# Antibody replacements against PqqD

Our target was coenzyme PQQ synthesis protein D (PqqD) from Cyclonatronum.

Target sequence: MSHPKISDIIKQRPNFASEPVNGERILVPVRGRMAEFNTMLTLNPSASVLWEAINEQTTIESLVEALTNKYEVDRETARADVNEFIDELHTFMTSVPN

Starting antibody, numbered sequentially along each chain: VH: QVQLQESGPGLVAPSQSLSITCTVSGFSLKKYRINWVRQPPGKGLEWLGMIINKGIMAYNSALKSRLSISKDNSKSQVFLKMNSLHTDDTARYYCAREDDGSLVYWGQGTTVTVSS VL: DIVLTQSPASLSASVGETVTITCRASGNLDDKVAWYQQKQGKSPQLLVYYADNLADGVPSRFSGSGSGTQYSLKINSLQPDDFGSYYCQHYFFSLTFGGGTKLEIK

Computed backbone of the complex, before any changes:
């Protein structure tokens, strides 16, 4: 059972370009009304790990594991960070002026 | 009740780095986005960037290569770092809390002078 | 990039007059426009958000209007306390300010 916000993020990915820059990642809208605003987001290294880990089988817990496998962070802190990341990424990727 | 206060170095030499801290009170940094805005003497407002959460930031594209914004929720602090300073980076620097996109609460600002 | 062109750059008016400041965008802003007042030596203060909503505590002589690519701030019956600088701002995940309007009271 897929997380609804993760599913939406996956559906929106073709509307964004993603490029690594100096250990960070830049997300830029390339289609639709969002591209008119020339808006971009920067993902720091840990957020980039989460972005790369998203696929059709991803759950909140699989993202938590991606962080705890790579960083010295406790699971409750990692879970809070994952939930905040998913919420804000979803908001950005599904926002349309109108 | 809601308060933001900037603290910076005052005077910095060209080519060095700038670090400014925004200390907030009266609200949770987890719930609100903090923006950085600067104003050169006698000139208008220039948006620098914002921190959306610990891992997601947005920056003014003209300045992005030199900017880094981060925060520490437990200390109620947001940080602005700017590298490779020029004299035209001299400005008053503000942090401001966003409510649905508009900047409702502003700090008093801190003046940074870049001079050799 | 969305570019905001604010006009006029400066304006002189008498107490009691009505003035209008305009903000024109290079693309549709979908009413995501704010207006700020900045008095000399002070931080900016929000006047209007979402094109036409007054922020708390702002006198009703201020009003915002517009849609699409053109937006305006109107100040009816100018008071001595209204002089200062005014900025429009577009906000959608990134922020852009207009160049400002300096309002001087004669």
């Amino acid at each position: 059972m897929s997380h609804p916000k993760i599913s939406d993020i996956i559906k929106q990915r073709p509307n964004f370009a993603s490029e690594p820059v100096n250990g960070e990642r830049i997300l830029v809208p390339v289609r639709g009304r969002m591209a008119e605003f020339n808006t971009m987001l920067t993902l720091n290294p840990s957020a980039s790990v989460l972005w790369e880990a998203i696929n059709e089988q991803t759950t909140i817990e699989s993202l938590v594991e991606a962080l705890t496998n790579k960083y010295e962070v406790d699971r409750e802190t990692a879970r809070a960070d994952v939930n905040e990341f998913i919420d804000e990424l979803h908001t950005f990727m599904t926002s349309v002026p109108n | 009740q809601v308060q933001l206060q900037e603290s910076g170095p005052g005077l910095v030499a060209p080519s060095q780095s700038l670090s400014i801290t925004c200390t907030v009170s009266g609200f949770s940094l987890k719930k609100y986005r903090i923006n950085w805005v600067r104003q050169p003497p006698g000139k208008g407002l220039e948006w620098l960037g914002m921190i959306i959460n610990k891992g997601i930031m947005a920056y003014n594209s003209a300045l992005k290569s030199r900017l880094s914004i981060s925060k520490d929720n437990s200390k109620s602090q947001v940080f602005l770092k700017m590298n490779s300073l020029h004299t035209d980076d001299t400005a008053r620097y503000y942090c401001a809390r966003e409510d649905d996109g508009s900047l409702v609460y502003w700090g008093q600002g801190t003046t940074v002078t870049v001079s050799s | 990039d969305i570019v905001l062109t604010q006009s006029p750059a400066s304006l002189s008016a008498s107490v009691g007059e009505t003035v209008t400041i305009t903000c024109r965008a290079s693309g549709n802003l979908d009413d995501k426009v704010a207006w700020y007042q900045q008095k000399q030596g002070k931080s900016p203060q929000l006047l209007v958000y979402y094109a036409d909503n007054l922020a708390d505590g702002v006198p009703s002589r201020f009003s915002g209007s517009g849609s699409g690519t053109q937006y305006s701030l109107k100040i009816n019956s100018l008071q001595p306390d209204d002089f200062g600088s005014y900025y429009c701002q577009h906000y959608f995940f990134s922020l852009t300010f207009g160049g400002g309007t300096k309002l001087e009271i004669k």

Every structure and binding outcome here was computed, and none was measured.

## VH glycine 55 to methionine, VL phenylalanine 93 to leucine

We begin with a pair predicted to bind far more tightly than the starting antibody. In CDR-H2, VH Met55 kept glycine's backbone hydrogen bond with the target's Asn44 and added packing against Ser46, Ala47, Leu50, Asp81 and Phe85. (Residues without VH or VL are the target's.) In CDR-L3, VL Leu93 held Phe92 but exchanged Thr91 and Ser95 for Thr39. Filling the space beside glycine plausibly helped, though neither replacement was tested alone. This mutant became the parent sequence.

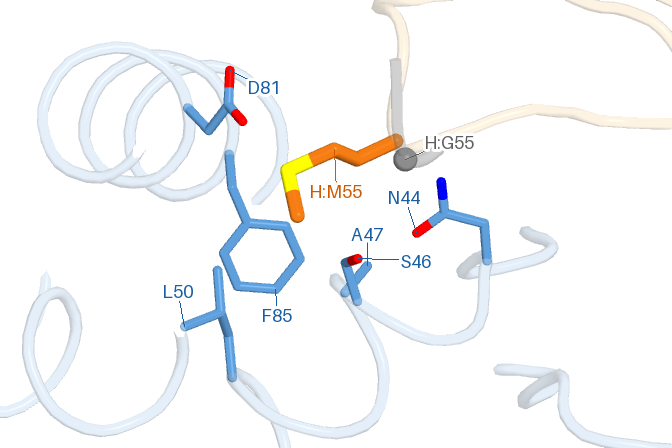
VH glycine 55 (gray) to methionine (orange), with target Asn44, Ser46, Ala47, Leu50, Asp81 and Phe85 in blue. Each close-up shows one of several predicted models, with close polar atoms joined by dashes; the description keeps to bonds found in a majority of the models.

## VL phenylalanine 92 to methionine

This mutant brought no predicted gain or loss. Phenylalanine had rested against Met34, Phe37 and Pro97, while methionine touched Phe37 and Val96, apparently an even trade of nonpolar contacts. The parent sequence stayed.

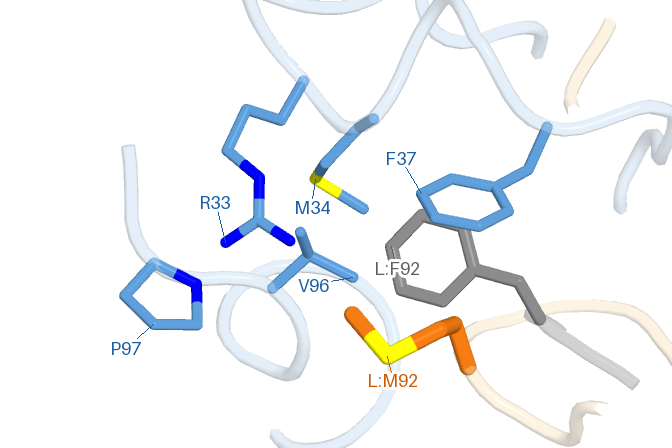
VL phenylalanine 92 to methionine, near Met34, Phe37, Val96 and Pro97.

## VH asparagine 53 to serine, VH tyrosine 59 to aspartate

For predicted binding, these replacements were harmful. VH Ser53 touched Glu84 without asparagine's hydrogen bond to its backbone. VH Asp59 gained a backbone bond with Met40 but lacked tyrosine's packing on Thr42. Either loss could have mattered, and we kept neither replacement.

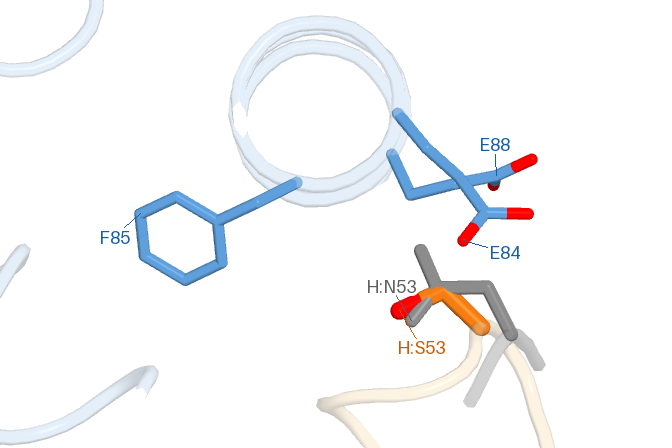
VH asparagine 53 to serine, near Glu84, Phe85 and Glu88.

## VH glutamate 98 to glutamine

The prediction here was no change in affinity. Neither side chain at this CDR-H3 position made lasting contact with the target, which probably explains why removing the charge mattered little. We did not keep it.

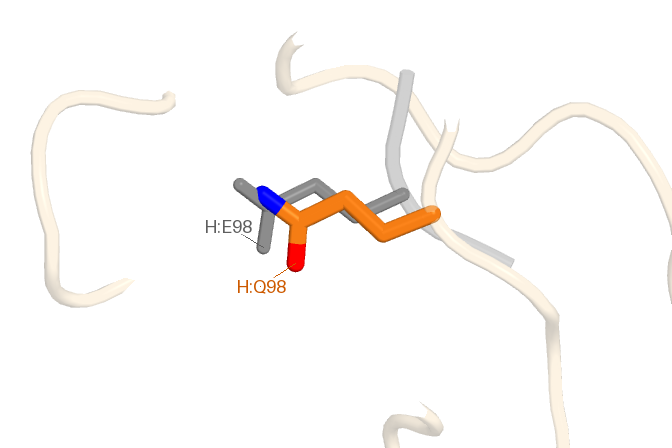
VH glutamate 98 to glutamine, with no target residue close enough to draw.

## VH asparagine 53 to histidine, VH isoleucine 56 to leucine

Next came a pair that left modelled binding essentially unaffected. VH His53 hydrogen-bonded to Glu84, whose backbone asparagine had engaged. VH Leu56, like isoleucine, nestled against Leu41, Leu43, Phe85 and Glu88, so this largely hydrophobic patch seemed to accept either shape. The parent sequence stood.

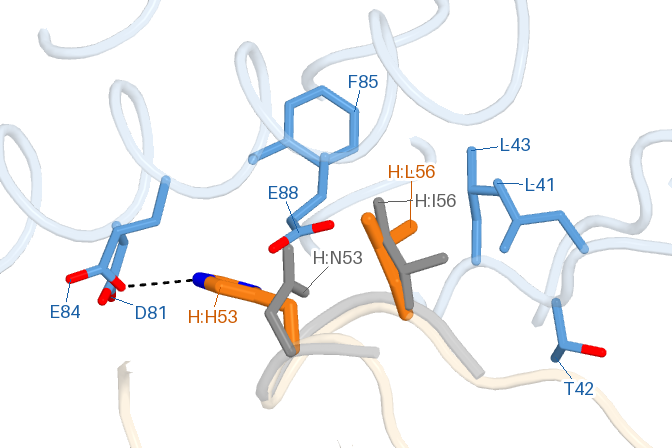
VH asparagine 53 to histidine and isoleucine 56 to leucine, near Leu41, Leu43, Glu84, Phe85 and Glu88.

## VH lysine 54 to aspartate, VL serine 94 to glycine

This pair was predicted to bind more tightly than the parent sequence. VH Asp54 kept the backbone bond to Asn44 but gave up lysine's salt bridge with Asp81. VL position 94 only grazed Thr39, before and after. Elsewhere, VH Trp47 gained contact with Thr39, and VH Asn53 packed on Glu84. The contacts did not clearly explain the gain, but we carried both replacements forward.

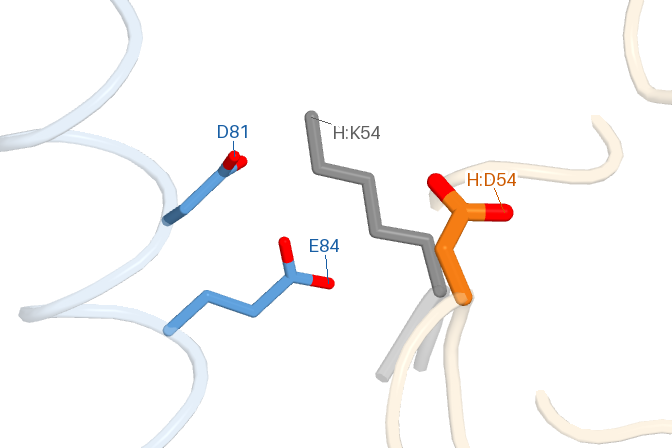
VH lysine 54 to aspartate, near Asp81 and Glu84.

## VL phenylalanine 92 to methionine, in the new parent sequence

This time the mutant was a keeper, with better predicted binding. Methionine retained Phe37 and Val96 and let go of Pro97, while VL Leu93 gained packing on Thr39 and VH Ser61 on Met40. Perhaps the flexible side chain let its neighbors settle. Notice that the same replacement had been neutral in the earlier background.

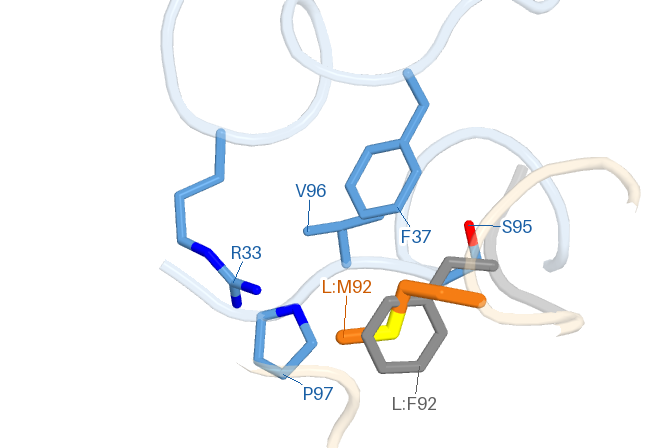
VL phenylalanine 92 to methionine, near Phe37, Val96 and Pro97.

## VH isoleucine 52 to leucine, VH aspartate 54 to threonine

For modelled binding, this combination was detrimental. VH Leu52 still touched Glu88, and VH Thr54 still bonded to Asn44 through its backbone. However, VH Asn53 lost Glu84 and VH Ser61 lost Met40, suggesting a small shift in fit. We discarded the pair.

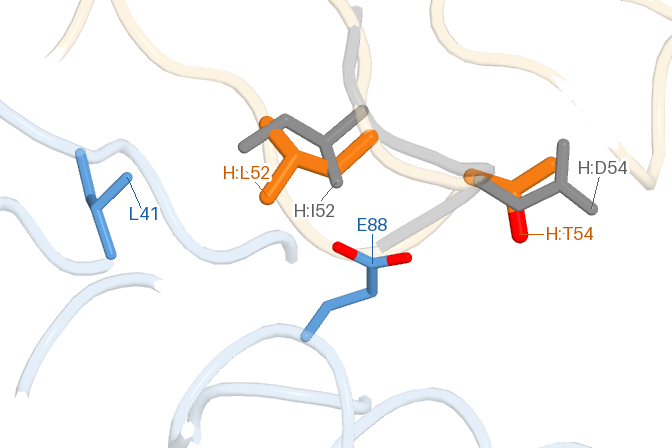
VH isoleucine 52 to leucine and aspartate 54 to threonine, with Leu41 and Glu88.

## VL histidine 90 to asparagine, VL leucine 93 to glutamate

The predicted outcome was a loss of affinity. VL Asn90 touched Phe37 as histidine had. VL Glu93 gained a hydrogen bond to Ser95 but lost leucine's contacts with Thr39 and Val96. A charge beside Met34, Phe37 and Phe92 may have been costly, though asparagine could share the blame. Neither was kept.

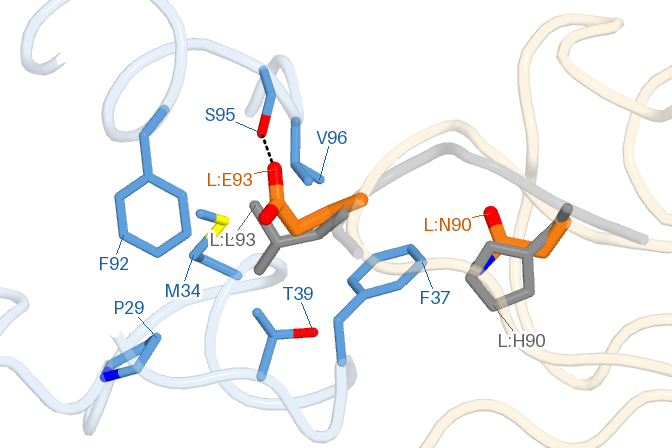
VL histidine 90 to asparagine and leucine 93 to glutamate, near Met34, Phe37, Thr39, Phe92 and Ser95.

## VH aspartate 54 to histidine, VH methionine 55 to arginine

Here modelled binding was diminished. Both positions kept their backbone bonds with Asn44. VH Arg55 added a salt bridge with Asp81 and a hydrogen bond to Ser46, but lost methionine's packing on Glu84 and Phe85. Polar contacts may have been a poor substitute, although VH His54 could also have contributed. The parent sequence remained.

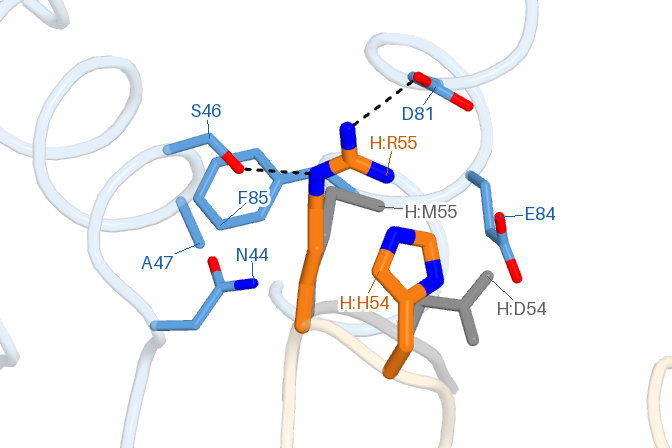
VH aspartate 54 to histidine and methionine 55 to arginine, near Asn44, Ser46, Asp81 and Phe85.

## VL lysine 32 to glutamate, VL leucine 93 to tyrosine

This pair was predicted to bind more loosely. In CDR-L1, VL Glu32 traded lysine's hydrogen bond to the Ser95 backbone for a salt bridge with Arg33. VL Tyr93 reached Thr91 and hydrogen-bonded to Glu88, but it no longer packed on Phe37, Thr39 or Val96, and VL Met92 also lost Phe37. The bulky ring possibly displaced the loop. We left both behind.

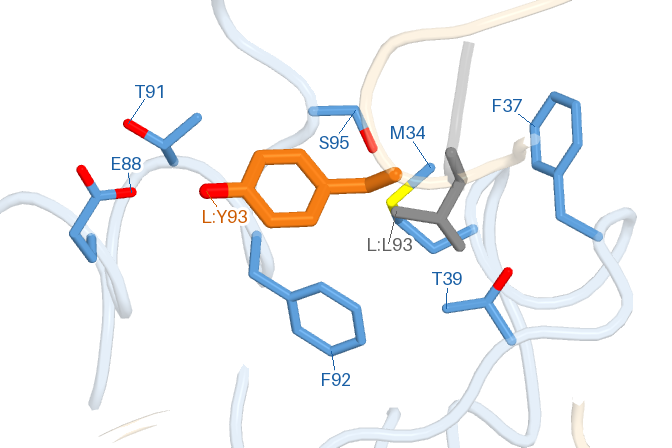
VL leucine 93 to tyrosine, near Phe37, Thr39, Glu88, Thr91 and Phe92.

## VH isoleucine 56 to asparagine, VL lysine 32 to threonine

This mutant was one to drop, with far worse predicted binding. It could not be placed reliably on the target, so its contacts were unknown. VH Ile56 had sat among Leu41, Leu43, Phe85, Glu88 and Leu89, where a polar amide would probably fit poorly. Losing the bond from VL Lys32 to Ser95 might also have counted.

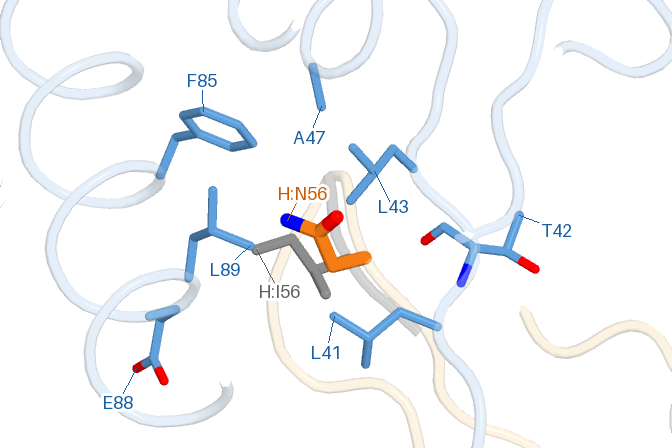
VH isoleucine 56 to asparagine, laid onto the parent sequence's pose, near Leu41, Leu43, Phe85 and Leu89.

## VL leucine 93 to serine

For predicted binding, this replacement was inconsequential. Serine kept Phe37 and the backbone bond to Thr39, while shedding leucine's packing on Met34, Thr39, Phe92 and Val96. That packing therefore seemed dispensable, suggesting that glutamate and tyrosine, if they did harm, did so through charge or bulk. Leucine stayed.

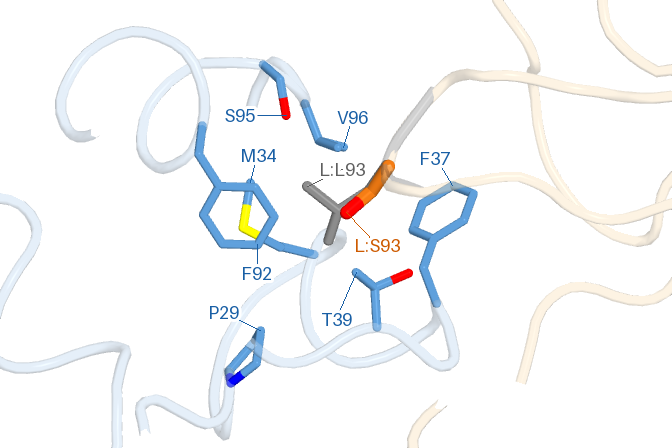
VL leucine 93 to serine, near Met34, Phe37, Thr39, Phe92 and Val96.

## VL methionine 92 to glutamate

The prediction was a large loss of affinity, from a single replacement. Glutamate still touched Phe37 and Val96, but VL Leu93 lost its packing on Thr39 and VH Ser61 on Met40. Pressing a carboxylate against nonpolar residues probably cost it water without supplying a partner. We retained methionine.

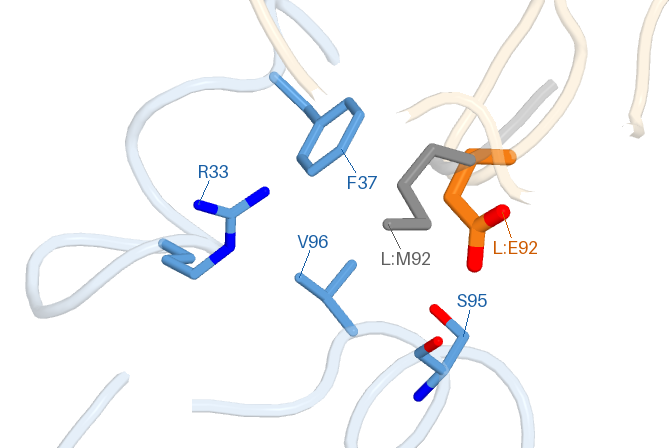
VL methionine 92 to glutamate, near Arg33, Phe37, Ser95 and Val96.

## VH asparagine 53 to arginine, VH methionine 57 to valine

With this pair, computed binding was about the same. Where asparagine had only touched Glu84, VH Arg53 formed salt bridges with Glu84 and Glu88. VH Asp54, however, came near the like-charged Glu84, perhaps offsetting them. VH Val57 preserved methionine's backbone bond with Thr42. The parent sequence was unchanged.

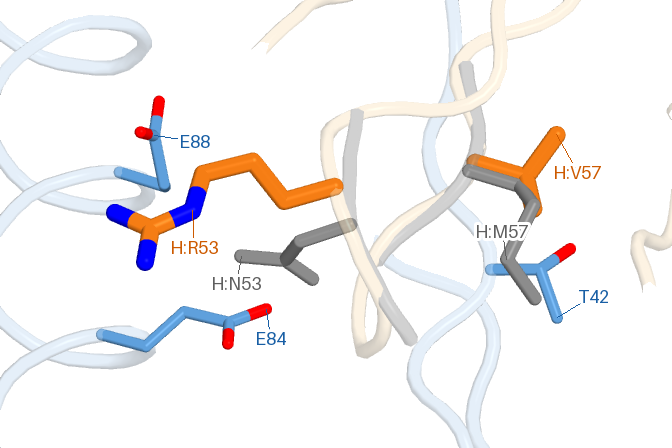
VH asparagine 53 to arginine and methionine 57 to valine, near Thr42, Glu84 and Glu88.

## VH alanine 58 to methionine, VL methionine 92 to glutamate

This combination was predicted to bind far more loosely. VH Met58 packed against Thr39, Leu41 and Phe92, reaching further than alanine had. VL Glu92 kept Val96 but lost Phe37. Since glutamate alone had caused a large predicted loss, it was the likely cause, and the added packing did not rescue it. We kept neither.

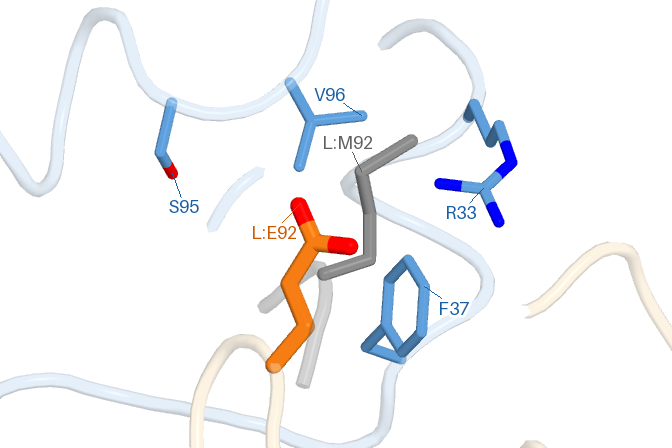
VL methionine 92 to glutamate, with Arg33, Phe37, Ser95 and Val96.

## VH isoleucine 56 to asparagine, VL aspartate 30 to proline

This mutant was set aside, with much worse predicted binding and no dependable placement on the target. VL Asp30 had only brushed Pro97, though proline might have distorted CDR-L1. The replacement shared by both unplaceable mutants was VH Asn56, which pointed to the hydrophobic patch without isolating it.

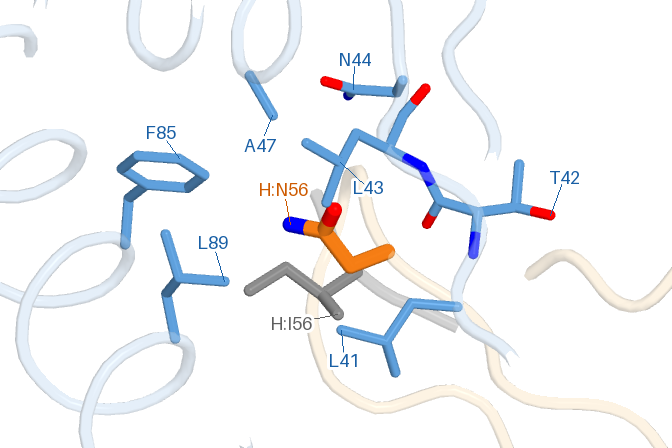
VH isoleucine 56 to asparagine, overlaid on the parent sequence's pose, near Leu41, Leu43, Phe85 and Leu89.

## The design and the target's preferences

The best design carried VH Asp54 and Met55 with VL Met92, Leu93 and Gly94. It was predicted to bind far better than the starting antibody, with a confidently modelled interface.

Final sequence: VH: QVQLQESGPGLVAPSQSLSITCTVSGFSLKKYRINWVRQPPGKGLEWLGMIINDMIMAYNSALKSRLSISKDNSKSQVFLKMNSLHTDDTARYYCAREDDGSLVYWGQGTTVTVSS VL: DIVLTQSPASLSASVGETVTITCRASGNLDDKVAWYQQKQGKSPQLLVYYADNLADGVPSRFSGSGSGTQYSLKINSLQPDDFGSYYCQHYMLGLTFGGGTKLEIK

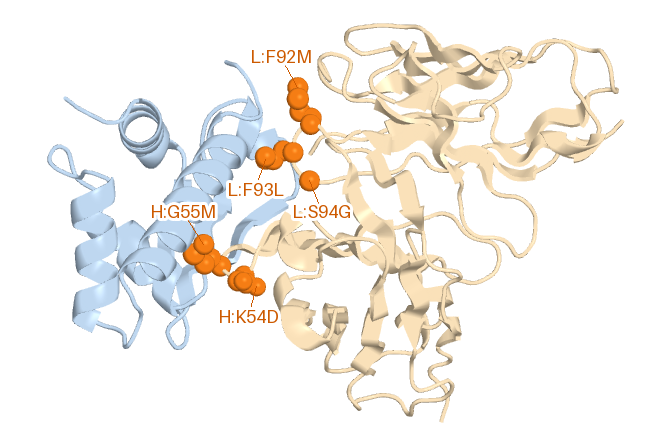
The final complex, with the target pale blue, the antibody pale orange and changed side chains as orange spheres.

So what did the predictions favor? In CDR-H2, they favored isoleucine or leucine at VH 56, against strand residues Leu41 and Leu43 and the helix bearing Phe85, and methionine at VH 55, reaching Ala47 and Phe85. Backbone hydrogen bonds tied this region to Met40, Thr42 and Asn44, and VH Arg33 paired with Glu88. Aspartate at VH 54 was supported only in combination.

In CDR-L3, they favored a nonpolar side chain at VL 92, preferably methionine in the final background, against Phe37 and Val96. Leucine or serine served at VL 93.

They argued most clearly against glutamate at VL 92, strongly though indirectly against asparagine at VH 56, and tentatively against arginine at VH 55 and glutamate or tyrosine at VL 93. Mutants whose new side chains formed salt bridges brought no predicted gain, so the predictions favored keeping the hydrophobic patches covered over adding charge pairs.